The target was riboflavin kinase from unclassified Candidatus Bathyarchaeota.

Target sequence: MFHYFGEGTLPETLVIKGKVFSGSGEGAKYVKLPWVKKQIAAKCGFTPYPGTLNVRLVEKNFVLKDLAKKVKAVEISSKEGFCRGVCFRAIFKDSTECVIVLPEITGYPDNIVEIVAPVNLREKFGLKDGETVEVKIVLE

Starting nanobody, numbered sequentially along the chain: DVQLQASGGGSVQAGGSLRLSCVASQNIDSFVYMGWYRQVPGSQRERVALIVPDYIDYAGSVEGRFTISRDNAKNSIYLQMNNLKPEDSAVYYCRAYDSGTYWGQGTQVTVSS

Structure prediction before any mutation:
């Protein structure tokens, strides 16, 4: 019934802003795991590029895990001693369907998001460290 | 069956203030989000302000002038509208979402030059 770019009214989204940064976050390691990649492909409908676009949020008071209590996020089951995680459906640059990955790891930073897409977003959009970007989180 | 009742509209001179209220028929903690939208005849409704847990998003044209807030004890959200301009004239609607979409009835805001 509900789908991302379905006929009629588009789902409501929440726009968050942040600055691109470089680094190997826990999300990047997580999405490279075979069972995580397999679940993203099966549950989110795309084969993930093996990496993340890392964004440090400029939004004060936004905590992604609090949103997980309200939004129907996609669950990624645990395996081999790794924690479970969730994915939020998102749109980058009003064109690219992607997900934000939130691994359930103790100490995971509250002020970053790690974006997984079918392509390398940094290369596709020519993104540089420090550049401000927006990502739309699907709320419905 | 969720009901939303919006009120507080009226006529004011440019530079004036109004405060809109939206009372829900149930606990507003149950919603994923609530928001204020506005519509001028012949146009689509546009988002004015959105409130989710711990975060608020405003349309750029109202940022710094409008403030959305919530009072869980009264099952209400509010929109404080300051420094009103003629282009803010519209019918204002409140909205809530939990897995269905609920709209309040509109309240007219008219800002004269």
């Amino acid at each position: 019934m509900f789908h991302y770019f379905g006929e009629g009214t588009l789902p409501e989204t929440l726009v968050i802003k942040g600055k691109v940064f470089s680094g190997s976050g826990e999300g990047a390691k997580y999405v490279k795991l075979p069972w995580v990649k397999k679940q993203i492909a099966a549950k989110c409908g795309f084969t993930p590029y093996p990496g993340t676009l890392n964004v440090r949020l400029v939004e004060k008071n936004f905590v992604l895990k609090d949103l997980a209590k309200k939004v129907k996020a996609v669950e990624i089951s645990s395996k081999e001693g790794f924690c479970r995680g969730v994915c939020f459906r998102a749109i980058f640059k009003d064109s690219t369907e992607c997900v934000i990955v939130l691994p359930e790891i103790t100490g995971y930073p509250d002020n970053i998001v790690e974006i997984v897409a079918p392509v390398n977003l940094r290369e596709k959009f020519g993104l540089k460290d420090g550049e401000t970007v927006e990502v739309k989180i699907v709320l419905e | 069956d969720v009901q939303l009742q919006a009120s507080g509209g009226g006529s004011v001179q440019a530079g004036g203030s109004l405060r809109l209220s939206c009372v829900a028929s149930q606990n507003i903690d149950s919603f994923v989000y609530m928001g204020w939208y506005r519509q001028v005849p012949g146009s689509q409704r546009e988002r004015v302000a959105l409130i989710v847990p711990d975060y608020i998003d405003y349309a750029g044209s109202v940022e710094g002038r409008f403030t959305i807030s919530r009072d869980n004890a009264k099952n209400s959200i509010y929109l404080q509208m300051n420094n009103l301009k003629p282009e803010d004239s519209a019918v204002y609607y409140c909205r809530a979402y939990d897995s269905g979409t609920y709209w309040g009835q509109g309240t007219q805001v008219t800002v004269s030059s």

All structures were computed, and the effect of each change was judged from the predicted interface rather than measured.

## Variant 1: Y55I

Y55I left predicted affinity essentially unchanged. In the starting design, Tyr55 of binder CDR2 lay against target Leu14, Glu59 and Phe62 and formed a hydrogen bond with Glu59. Isoleucine reached the same residues without that bond, and binder Leu50 lost its contact with target Glu12. Neither the aromatic ring nor its hydroxyl therefore appeared essential. The starting design remained the template for the next change.

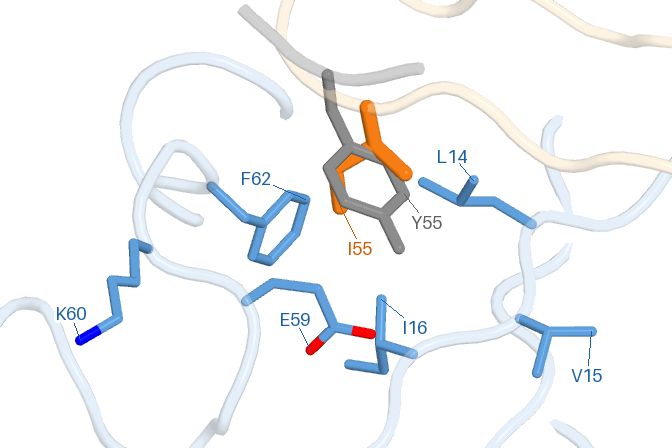
Y55I near target Leu14, Glu59 and Phe62, with the old side chain in gray, the new one in orange and target residues in blue. Each close-up shows one of several predicted models, with close polar atoms joined by dashes; a bond that most other predictions lack is treated as absent in the text.

## Variant 2: Y33F

Y33F was strongly disfavored by the calculation. Tyr33, in binder CDR1, rested against target Glu12 and Leu139 and was hydrogen-bonded to Glu140. With phenylalanine, which keeps the ring but lacks the hydroxyl, no reliable binding arrangement emerged. This suggested that the polar link to target Glu140 helped hold the complex together, and tyrosine was retained.

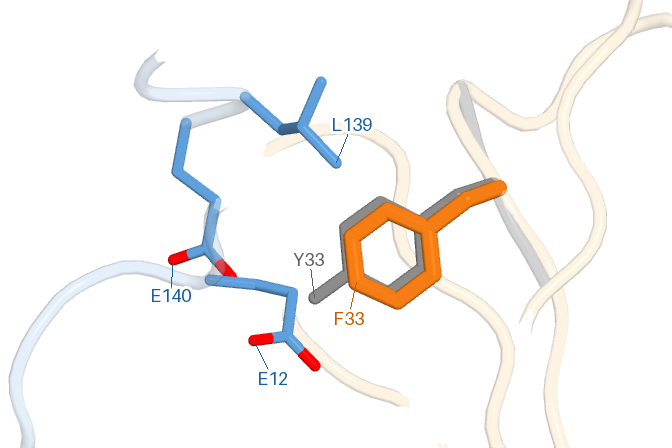
Y33F superimposed on the template's pose, with target Glu12, Leu139 and Glu140.

## Variant 3: Y33N

Predicted affinity was far lower with Y33N, and the nanobody could not be placed on the target with confidence. Asparagine can form hydrogen bonds, but it is much shorter than tyrosine. It probably could neither reach target Glu140 nor replace the ring's contact with Glu12 and Leu139. The change was discarded.

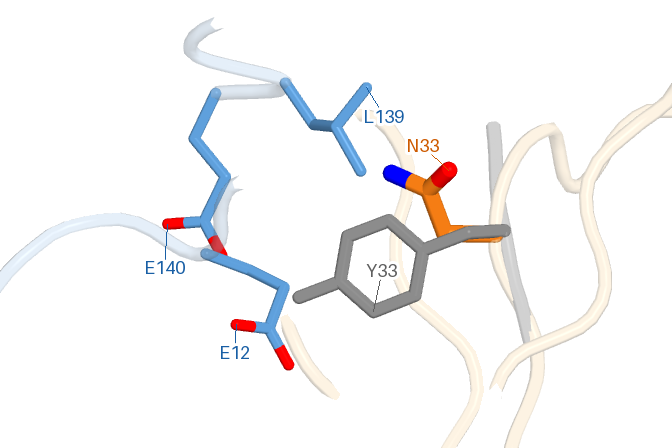
Y33N overlaid on the template's pose, beside target Glu12, Leu139 and Glu140.

## Variant 4: V32I

V32I was expected to reduce affinity and was not kept. Val32 of binder CDR1 sat against target Lys70, whereas isoleucine only grazed Lys70, Val71 and Leu139. New contacts appeared elsewhere, between binder Tyr33 and target Glu140 and between binder Gln44 and target Glu7, but did not compensate. The larger side chain apparently fitted less well beside Lys70.

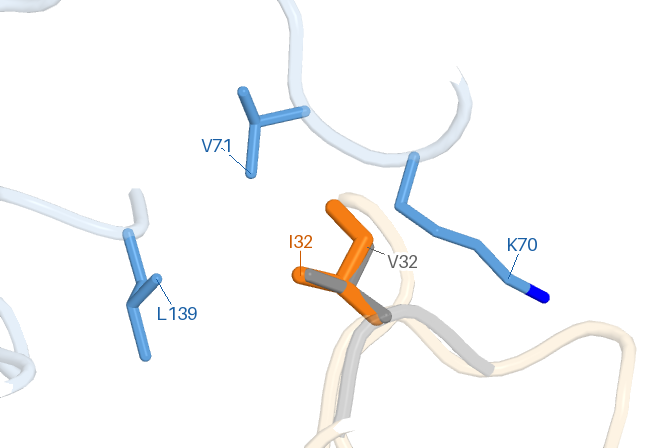
V32I with target Lys70, Val71 and Leu139.

## Variant 5: V52M

V52M was predicted to diminish binding sharply. In the template, Val52 of CDR2 met a hydrophobic patch formed by target Leu14 and Leu139. Methionine is also nonpolar, but longer and more flexible, and the variant gave no dependable model of the complex. The space may have suited only a compact side chain, and valine stayed in place.

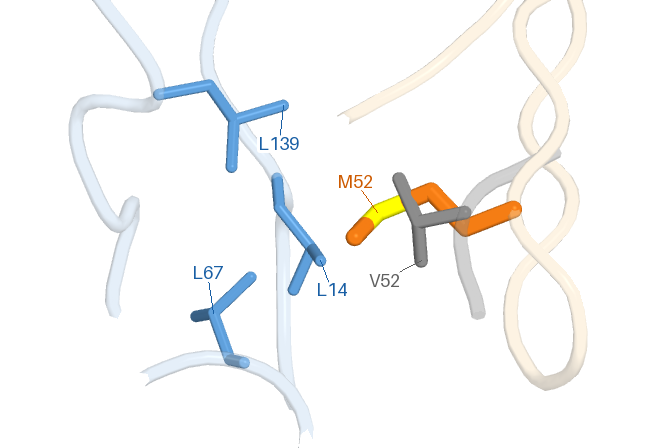
V52M near target Leu14, Leu67 and Leu139.

## Variant 6: Y97K

Y97K was computed to be highly unfavorable and was dropped. Tyr97 of binder CDR3 had lain against Glu140, the last residue of the target chain. Although lysine could in principle pair with that glutamate, the binding geometry became uncertain. The broad surface of tyrosine may have mattered more here than a complementary charge, which binder Arg95 already supplied through a salt bridge.

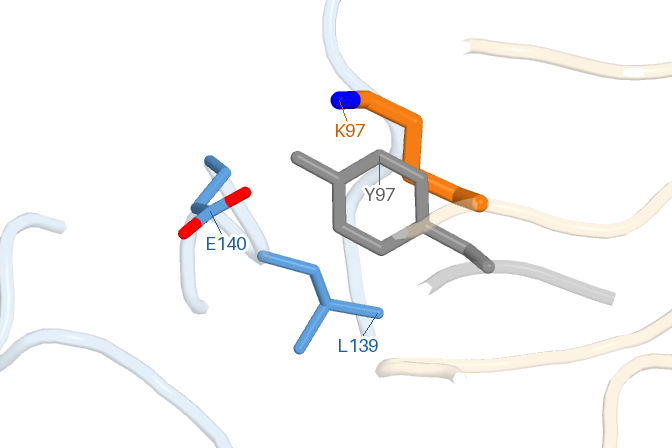
Y97K beside target Leu139 and Glu140.

## Variant 7: L50V

The calculation strongly disfavored L50V. Leu50 of binder CDR2 had touched target Glu12, and shortening it to valine left no well-defined complex. That contact alone did not explain the result, since it had disappeared in Y55I without penalty. Valine, which branches nearer the backbone, may instead have disturbed neighboring binder residues. The template kept leucine.

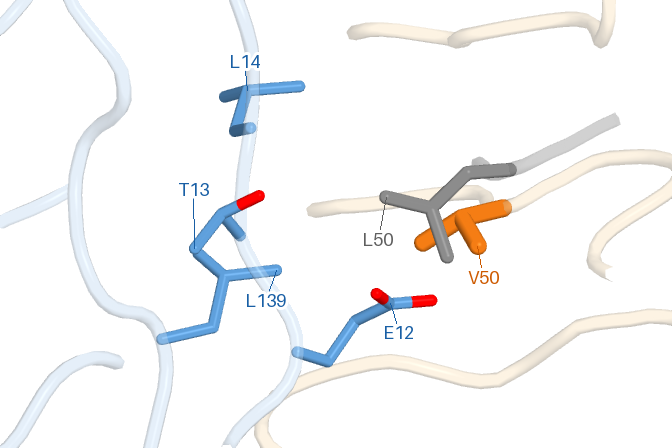
L50V with target Glu12, Thr13, Leu14 and Leu139.

## Variant 8: V52L

V52L was expected to reduce affinity greatly and was set aside. Binder Val52 had contacted target Leu14 and Leu139, but with leucine the predicted arrangement was too uncertain for contacts to be assigned. Together with V52M, this suggested that hydrophobicity was not enough and that the position had little tolerance for a longer side chain.

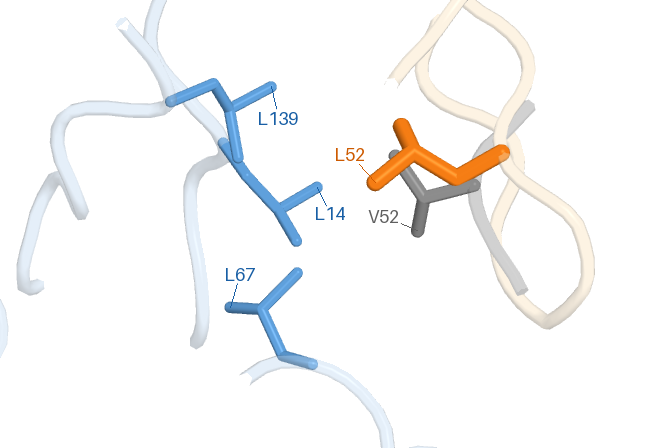
V52L beside target Leu14, Leu67 and Leu139.

## Variant 9: Y55T

Y55T was favored by the calculation. Threonine gave up the tyrosine's contacts with target Glu59 and Phe62, kept the one with Leu14, and formed a hydrogen bond to the backbone of target Asn61. Because isoleucine, also branched at the beta carbon, had been neutral, the gain plausibly came from threonine's smaller size or its short-reaching hydroxyl. This variant became the template.

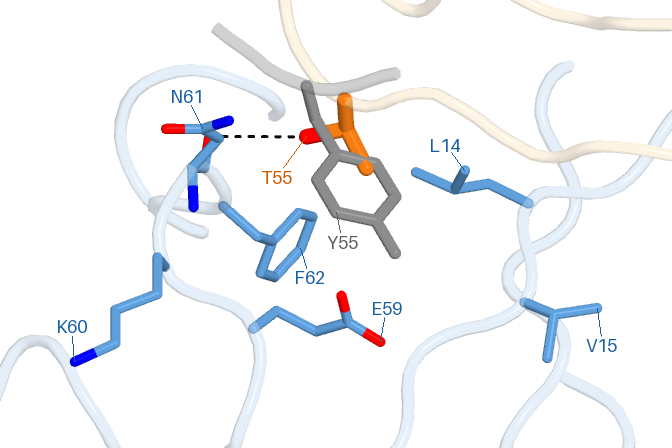
Y55T among target Leu14, Glu59, Asn61 and Phe62.

## Variant 10: T101S

With T101S, predicted affinity was about the same as that of the Y55T template. Position 101 lay in binder CDR3, and neither threonine nor serine made a persistent contact with the target. Removing a methyl group there presumably left the interface undisturbed. The change was not carried forward.

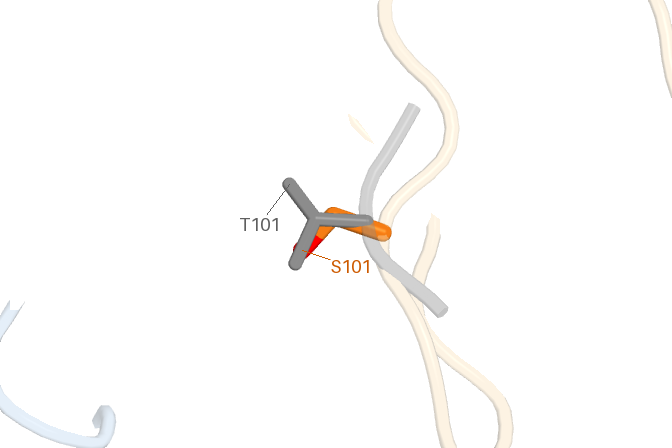
T101S, with no target residue close enough to be drawn.

## Variant 11: Y97I

Y97I was predicted to diminish binding severely. Replacing the binder ring that rested on target Glu140 with a branched aliphatic group left the nanobody without a credible placement. Since neither lysine nor isoleucine could substitute, the position seemed to need tyrosine's flat ring, its hydroxyl or both. Tyr97 was retained.

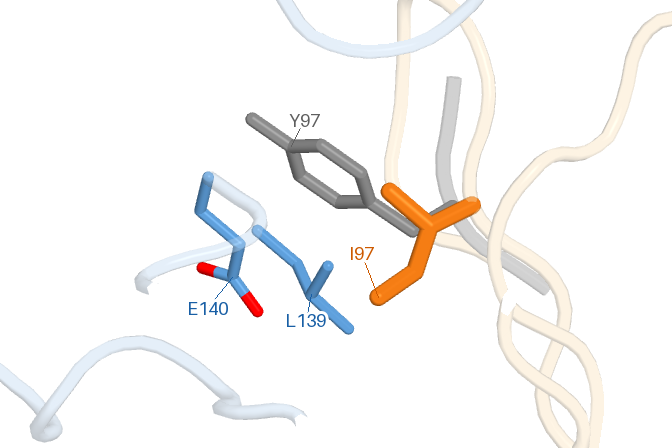
Y97I superimposed on the template's pose, near target Leu139 and Glu140.

## Variant 12: Y33P

Y33P was computed to be very unfavorable and was rejected. In the current template, binder Tyr33 lay against target Glu12, Leu139 and Glu140 and kept its hydrogen bond to Glu140. The proline variant yielded no trustworthy complex. Proline offers neither an aromatic surface nor a hydroxyl, and its constrained backbone may also have distorted the end of CDR1.

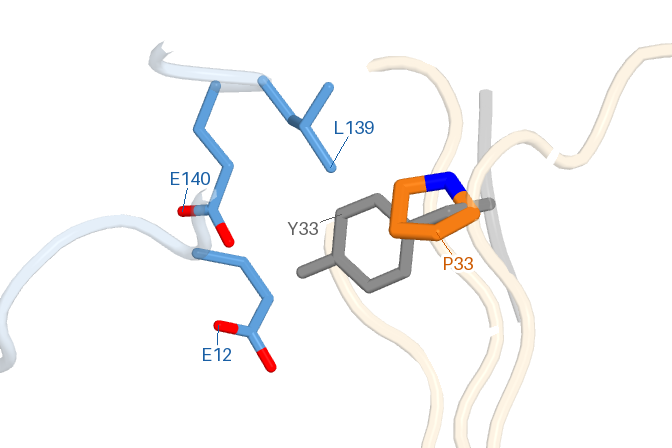
Y33P overlaid on the template's pose, with target Glu12, Leu139 and Glu140.

## Variant 13: V32L

Predicted affinity was much lower for V32L. Binder Val32 had rested on target Lys70, whereas the leucine variant had no reliably defined interface. Both larger side chains tried here were thus disfavored, pointing to limited room. Isoleucine may have cost less because it shares valine's beta branching, although it was tested on an earlier template. Valine was kept.

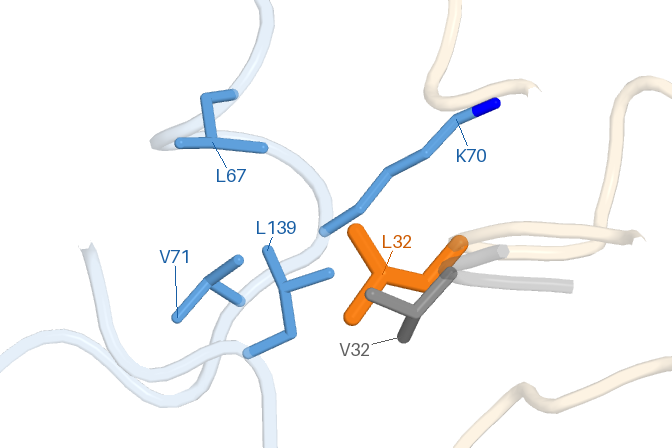
V32L among target Leu67, Lys70, Val71 and Leu139.

## Variant 14: D57Q

D57Q was expected to enhance affinity. Asp57 of binder CDR2 had only brushed target Leu14 and Val15, both in a strand. Glutamine settled against both and formed a hydrogen bond with the Val15 backbone. Its extra methylene probably supplied the reach, and its neutral amide can donate as well as accept hydrogen bonds and is easier to place beside nonpolar residues than a carboxylate. D57Q joined Y55T in the template.

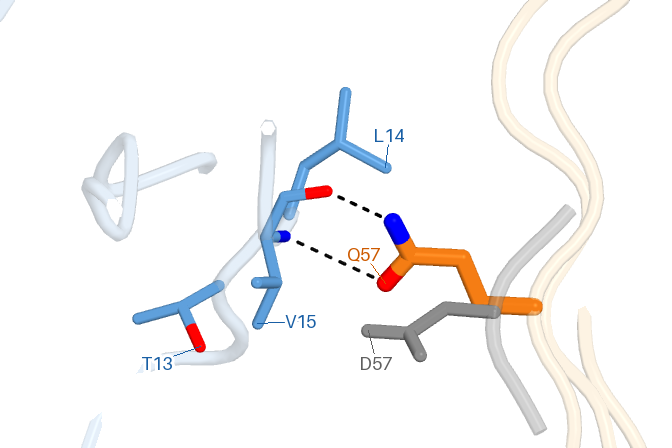
D57Q alongside target Thr13, Leu14 and Val15.

## Variant 15: Y33F

Y33F, now made on the Y55T+D57Q template, was disfavored by the calculation and was not adopted. This time the complex remained defined: binder Phe33 kept the contacts with target Glu12, Leu139 and Glu140 and lost only the hydrogen bond to Glu140. That pointed more directly to a contribution from the hydroxyl. The penalty was smaller than in variant 2, perhaps because the altered CDR2 helped hold the nanobody in place.

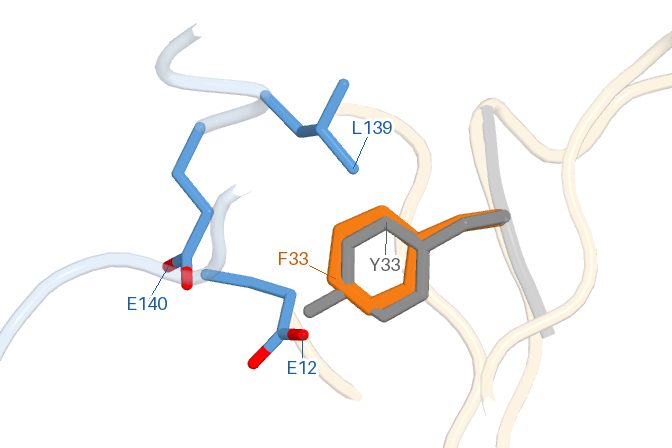
Y33F beside target Glu12, Leu139 and Glu140.

## Variant 16: P53L

P53L was predicted to boost binding. Pro53 of binder CDR2 had contacted only target Lys70, while leucine extended across Asp66, Leu67 and Lys70 on a target helix. The longer hydrophobic side chain probably benefited from covering Leu67 and the aliphatic portions of its charged neighbors, although release of proline's backbone constraint may also have contributed. The change was incorporated into the template.

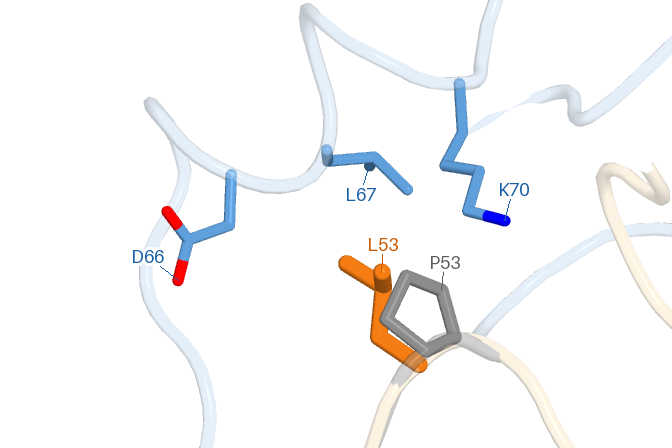
P53L with target Asp66, Leu67 and Lys70.

## Final design and interface preferences

The best design was Y55T+D57Q+P53L, whose predicted affinity was far higher than that of the starting nanobody and whose interface was modelled with confidence.

Final sequence: DVQLQASGGGSVQAGGSLRLSCVASQNIDSFVYMGWYRQVPGSQRERVALIVLDTIQYAGSVEGRFTISRDNAKNSIYLQMNNLKPEDSAVYYCRAYDSGTYWGQGTQVTVSS

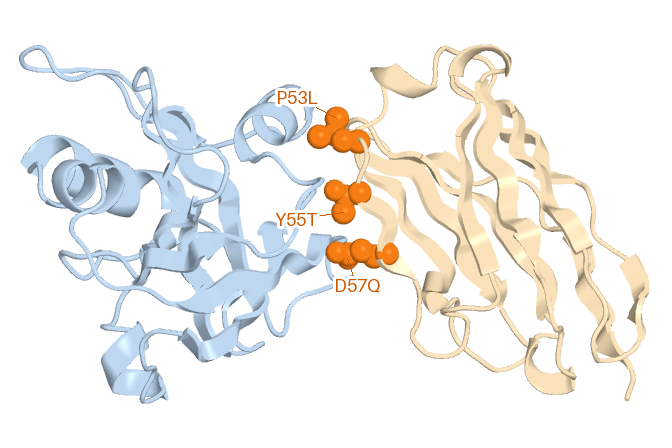
The whole final complex, with the target in pale blue, the binder in pale orange and the side chains that differ from the start as orange spheres.

All the predicted gains arose in CDR2. The predictions favored a hydrophobic leucine at binder position 53 against the target helix, a small threonine at 55 against target Leu14, and a neutral glutamine at 57 long enough to reach the backbone of target Val15. The hydrogen bond from Thr55 to target Asn61 was absent from the final model, so its lasting importance was uncertain.

The predictions also favored keeping both binder tyrosines around target Glu140: Tyr33, with its ring and hydroxyl, and Tyr97. Further contacts came from residues that were never varied. Binder Arg95 formed a salt bridge with target Glu140, framework Tyr37 and Arg47 engaged target Glu12 through a hydrogen bond and a salt bridge, and Arg47 also bonded to the target Thr13 backbone. The backbones of binder Asp29 and Phe31 were hydrogen-bonded to target Lys70.

The changes to avoid, according to the predictions, were replacing binder Tyr33 or Tyr97, enlarging Val32 or Val52, and shortening Leu50. Leu50 and Val52 were not among the final contacts and may have served mainly to support the binding surface. Overall, the calculations favored a nanobody that preserved its tyrosines and compact valines while reaching further toward the target's helix and strand from positions 53 and 57.